# Side-chain swaps in a nanobody against an Asteroideae reverse transcriptase domain protein

A largely helical surface that mixes tryptophans and leucines with acidic and basic side chains poses a double problem: a binder must cover the nonpolar patches while leaving nearby charges paired or solvated. The target presenting this surface is a reverse transcriptase domain, reverse transcriptase zinc-binding domain protein from Asteroideae, and the sequence shown may be one domain of it.

Target sequence: MRGPQSSVGRFGFRWSKCNIFMWRAYLDRLPTKMALLRRNITVDNQSCAWCESNEETIEHILTGCGISAGIWNALSRWCRFPGMFVFHAHDLVEMHEHCGAFGIKKMVLHGIIIIACWRMWRARNEKKFSNKDPNVVEMVADIKTLGFLWYKDRFKQGVVDWDRWCTFDLL

Starting nanobody (VHH, 117 residues): EVQLVESGGGLVQPGRSLTLSCAASGFTVSENVVGWYRQAPGKQRELVAAIFNEVTLYADSVKGRFTISRDNAKNSIYLQMNSLRPEDTALYYCAAWYFDDFLYRYWGQGTQVTVSS

All structures and outcomes here come from computational prediction and assessment of the interface, not from measurement. Each candidate is made from the best design so far, called the reference, and compared with it. Numbering is sequential along each chain rather than by an antibody scheme, and residues belong to the binder unless assigned to the target.

## Candidate 1: V55→W

This swap replaces a small branched side chain in CDR2 with a bulky indole. The partners of V55 are unknown, because the starting design cannot be placed reliably on the target. Relative to the start, V55→W makes the nanobody a poorer predicted binder. Its placement is also uncertain, so no contact explains the decline. The start remains the reference.

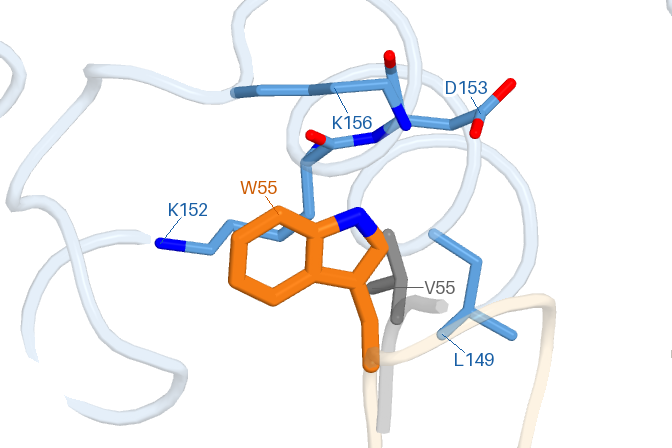
V55→W with target L149, K152, D153 and K156, showing the old side chain in gray, the new one in orange and target residues in blue. In every panel, a dashed line is a polar contact in that particular model; only those that persist from model to model count as bonds in the text.

## Candidate 2: F99→V + F102→Y

Two CDR3 phenylalanines with undefined partners change together, one losing its ring and the other gaining a hydroxyl. Under these swaps, the interface is expected to become weaker. The model still settles on no binding mode, and neither swap can be blamed individually. Both are dropped.

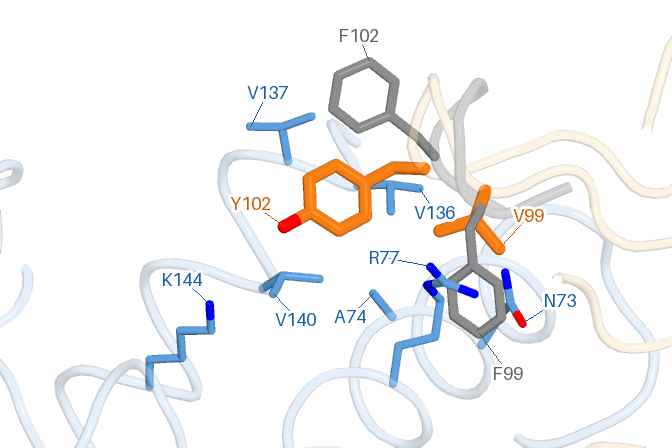
F99→V + F102→Y, with the old binder laid onto the new pose, near target N73, A74, R77, V136, V137, V140 and K144.

## Candidate 3: R105→K

R105 in CDR3, likewise without assignable contacts, trades its guanidinium for an amine of the same charge. Against the reference, the computed outcome is strongly positive for binding. The nanobody now adopts a well-defined pose, with K105 forming a salt bridge to target D142. Since charge is conserved, the smaller end group of lysine plausibly fits this spot better. This candidate becomes the reference.

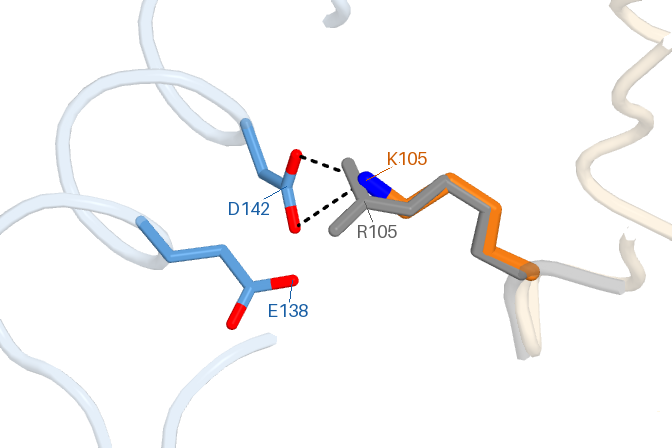
R105→K with target E138 and D142.

## Candidate 4: F99→Y

F99 in CDR3 lies against target R14 and W15, and the swap adds a hydroxyl to its ring. The variant is predicted to be far less able to bind. No reliable pose remains, perhaps because the hydroxyl finds too little room or no polar partner beside target W15. F99 is retained.

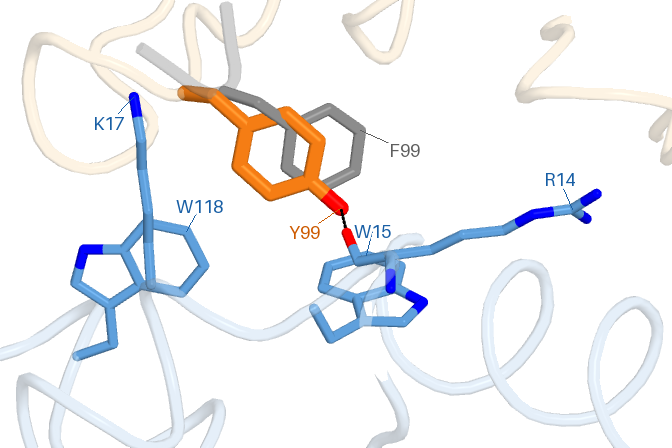
F99→Y with target R14, W15, K17 and W118.

## Candidate 5: N32→V

N32 in CDR1 has no persistent contact with the target. Under N32→V, modelled binding is much worse, and the complex loses its defined arrangement. Direct contacts do not explain this, although the asparagine may support a loop shape that a nonpolar, β-branched residue cannot. The reference stands.

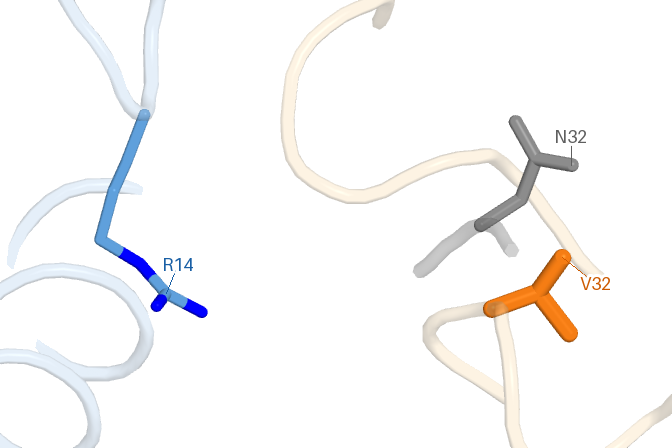
N32→V with target R14.

## Candidate 6: L57→Y

L57 in CDR2 nestles against target T145, F148 and W162. For L57→Y, the prediction is a large impairment. The nanobody can no longer be positioned with confidence, which suggests that this mostly nonpolar patch accommodates leucine better than a longer, rigid ring with a polar tip. L57 stays.

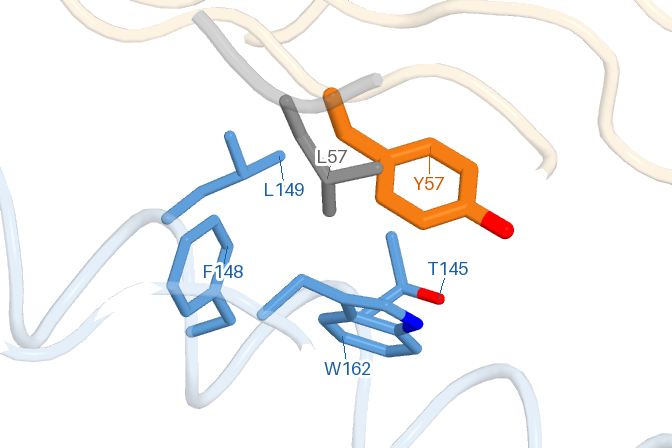
L57→Y with target T145, F148, L149 and W162.

## Candidate 7: D101→E

D101 in CDR3, which has no steady target partner in this reference, is lengthened by a methylene. The swap makes the nanobody a far poorer predicted binder, with no dependable pose. Contacts offer no explanation, but with charge unchanged, the shorter reach of aspartate may matter to loop geometry. The swap is discarded.

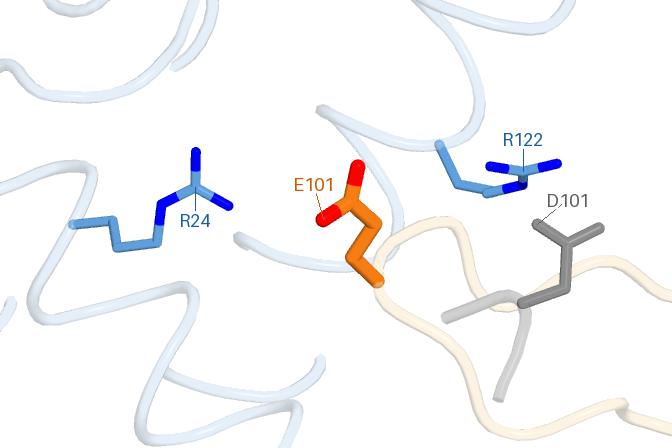
D101→E, with the variant laid onto the earlier design's pose, near target R24 and R122.

## Candidate 8: F52→Y + F102→D

F52 in CDR2 touches target R14, W15 and D153, while F102 in CDR3 rests on target W118 and shares a backbone hydrogen bond with it. Under the paired swaps, the interface is expected to become stronger.

Y52 keeps target W15 and D153 and exchanges target R14 for L149. D102 preserves the packing and backbone bond with target W118, so these do not require a phenyl ring. An acid may also suit the basic residues of this site, but neither swap is tested alone. Both enter the reference.

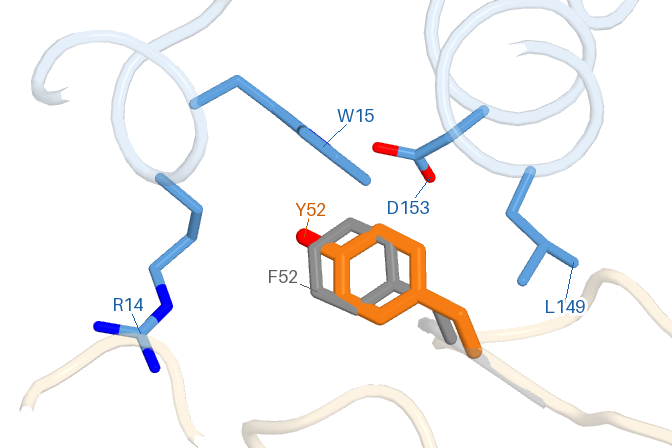
F52→Y with target R14, W15, L149 and D153.

## Candidate 9: Y104→G

Y104 in CDR3 leans on target R122 and E126, and glycine removes its side chain entirely. The computed outcome against the reference is strongly positive for binding.

G104 only grazes those residues, but W97 gains packing against target W118 and R119, and Y52 reaches target R14. Meanwhile, target R14 loses its backbone hydrogen bond with E31 and its contact with F99, and K63 loses a salt bridge to target D161. Removing bulk, or adding backbone freedom, probably lets CDR3 settle more favorably. G104 is carried forward.

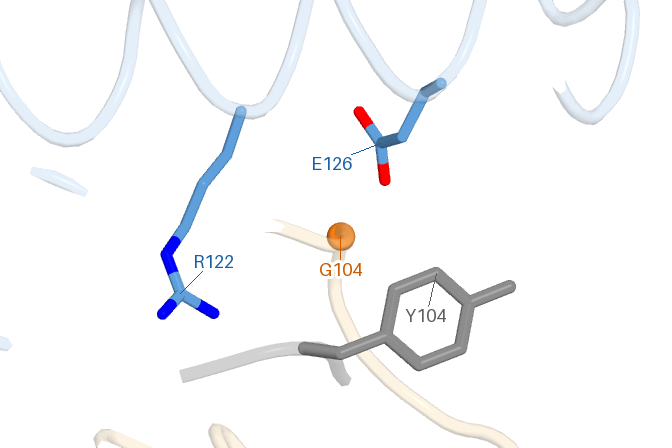
Y104→G with target R122 and E126.

## Candidate 10: A50→W

A50 in CDR2 makes only glancing contact with target L149. The A50→W variant is predicted to be much less able to bind.

W50 meets target T145, F99 regains target R14, and L103 picks up target W15 and W118. However, V33, L47 and V55 lose their packing with target L146, T145 and L149, respectively. The indole seems to wedge its neighbors away from that helix, at a cost the new contacts do not repay. A50 is kept.

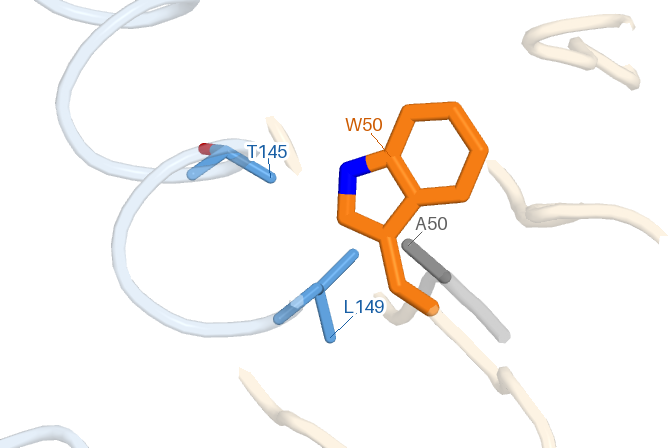
A50→W with target T145 and L149.

## Candidate 11: Y52→M

Y52 in CDR2 spans target R14, W15, L149 and D153. Under Y52→M, modelled binding is essentially unaffected. M52 retains these partners except target D153. Elsewhere, K63 regains its salt bridge to target D161, and K105 loses a backbone hydrogen bond to target E126. The ring appears dispensable, and the reference is unchanged.

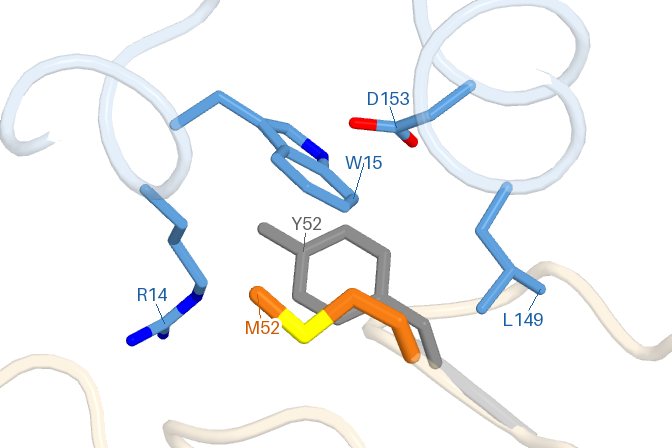
Y52→M with target R14, W15, L149 and D153.

## Candidate 12: V55→A

V55 in CDR2 now sits against target L149, K152 and D153. For V55→A, the prediction is a probable wash. Alanine reaches the same residues, so a methyl group seems sufficient. The K63 bridge to target D161 again appears as the K105 backbone bond to target E126 disappears. The reference keeps V55.

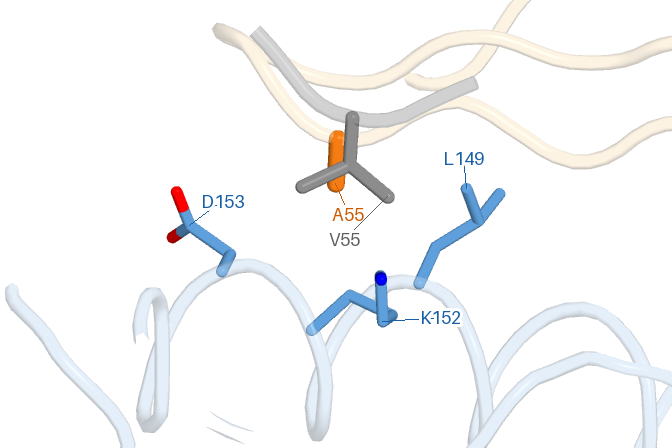
V55→A with target L149, K152 and D153.

## Candidate 13: Y52→G

This swap deletes the CDR2 side chain that covers target R14, W15, L149 and D153. Relative to the reference, it yields a roughly equivalent predicted binder.

G52 merely brushes target L149, and K105 loses its backbone bond to target E126. In possible compensation, E31 recovers its backbone hydrogen bond to target R14, and F99 gains target R14 and K17. Extensive contact thus need not make a side chain essential. Y52 stays in the reference.

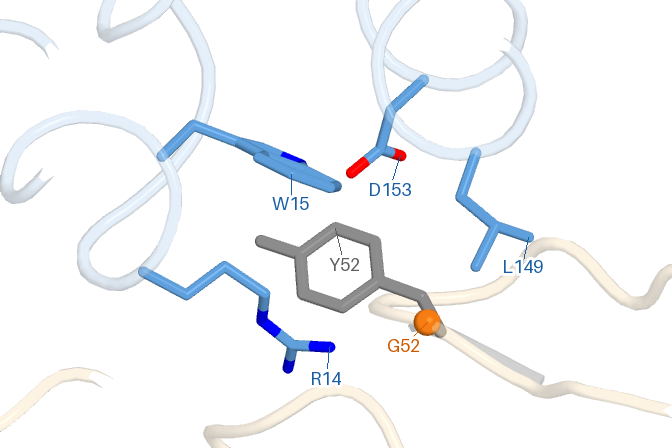
Y52→G with target R14, W15, L149 and D153.

## Candidate 14: V55→T + G104→R

V55 in CDR2 contacts target L149, K152 and D153, while G104 in CDR3 skims target R122 and E126. Under these swaps, the interface is expected to become weaker.

T55 touches target F148, L149 and K152, and R104 presses against target R122, bringing like charges together. L57 shifts from target T145 to L149, V33 loses target W15, and Y52 loses target R14. E31 gains a backbone bond to target R14, and K63 a salt bridge to target D163. Repulsion and renewed bulk at position 104 are plausible causes, although the threonine's share cannot be separated. Neither swap is kept.

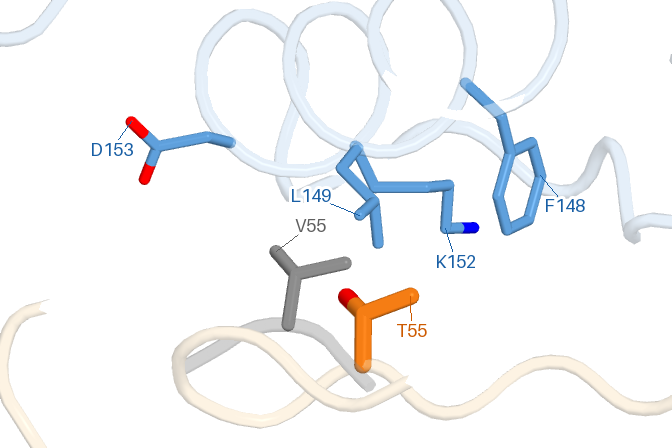
V55→T with target F148, L149, K152 and D153.

## Candidate 15: S30→D + Y98→K

S30 in CDR1 has no lasting target contact, and Y98 in CDR3 makes a backbone hydrogen bond to target R122. Against the reference, the computed outcome is about flat for binding. D30 remains unengaged and K98 keeps the bond, probably because it does not depend on this side chain. The reference stands.

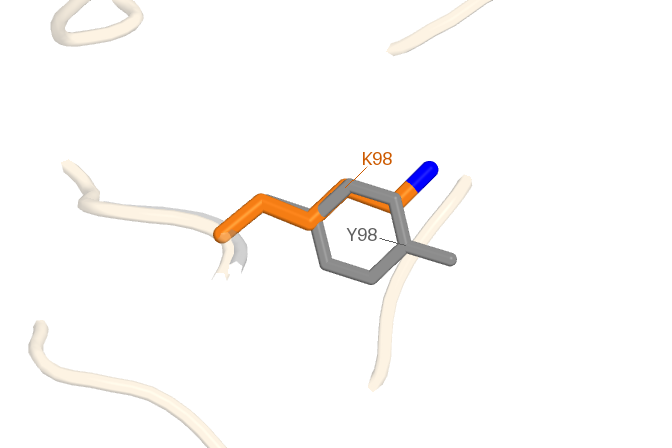
Y98→K, with no target residue close enough to be drawn.

## Candidate 16: D101→Q

In the current reference, D101 in CDR3 holds target R122 through a salt bridge and a backbone hydrogen bond. The D101→Q variant is predicted to be far less able to bind, and its placement becomes uncertain. Neutral glutamine cannot form the bridge. Since glutamate also fares badly in an earlier background, length probably matters, perhaps alongside charge. D101 is retained.

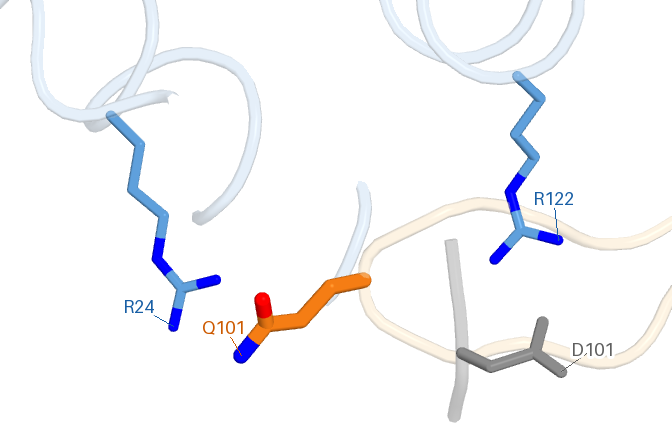
D101→Q, with the variant laid onto the earlier design's pose, near target R24 and R122.

## R105→K + F52→Y + F102→D + Y104→G

Candidate 9 is the best design overall. It carries these four swaps, has a confidently modelled interface and ranks far above the start in predicted binding.

Final sequence: EVQLVESGGGLVQPGRSLTLSCAASGFTVSENVVGWYRQAPGKQRELVAAIYNEVTLYADSVKGRFTISRDNAKNSIYLQMNSLRPEDTALYYCAAWYFDDDLGKYWGQGTQVTVSS

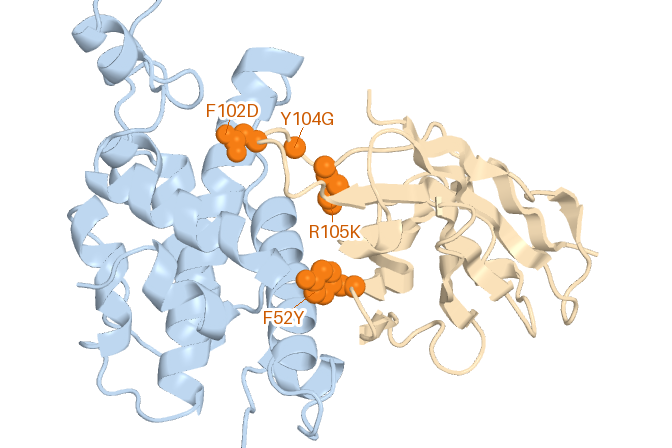
The whole final complex, with the target in pale blue, the binder in pale orange and side chains that differ from the start as orange spheres.

## What the predictions favor

CDR3 carries much of the modelled interface. W97 lies against target W118, R119, R122, D142 and L146, while F99 covers target W15 and W118 and is favored over tyrosine. Salt bridges join D100 to target K17, D101 to target R122 and K105 to target D142, and backbone hydrogen bonds tie the loop to target R122, N125 and E126. The predictions favor aspartate at 101, lysine at 105 and glycine at 104. Y52 and D102 are favored as a pair, without individual credit.

Outside CDR3, V33, framework L47, V55 and L57 cover the target helix bearing T145, L146, F148 and L149. Modest aliphatic side chains are preferred here: alanine at 50, valine or alanine at 55 and leucine at 57. Asparagine is favored over valine at 32 despite lacking a steady partner. Position 52 tolerates methionine or glycine, and positions 30 and 98 accept the charged pair tested.

The predictions disfavor large aromatics at 50, 55 and 57, bulk and possibly positive charge at 104, and even charge-preserving replacements of D101 or K105.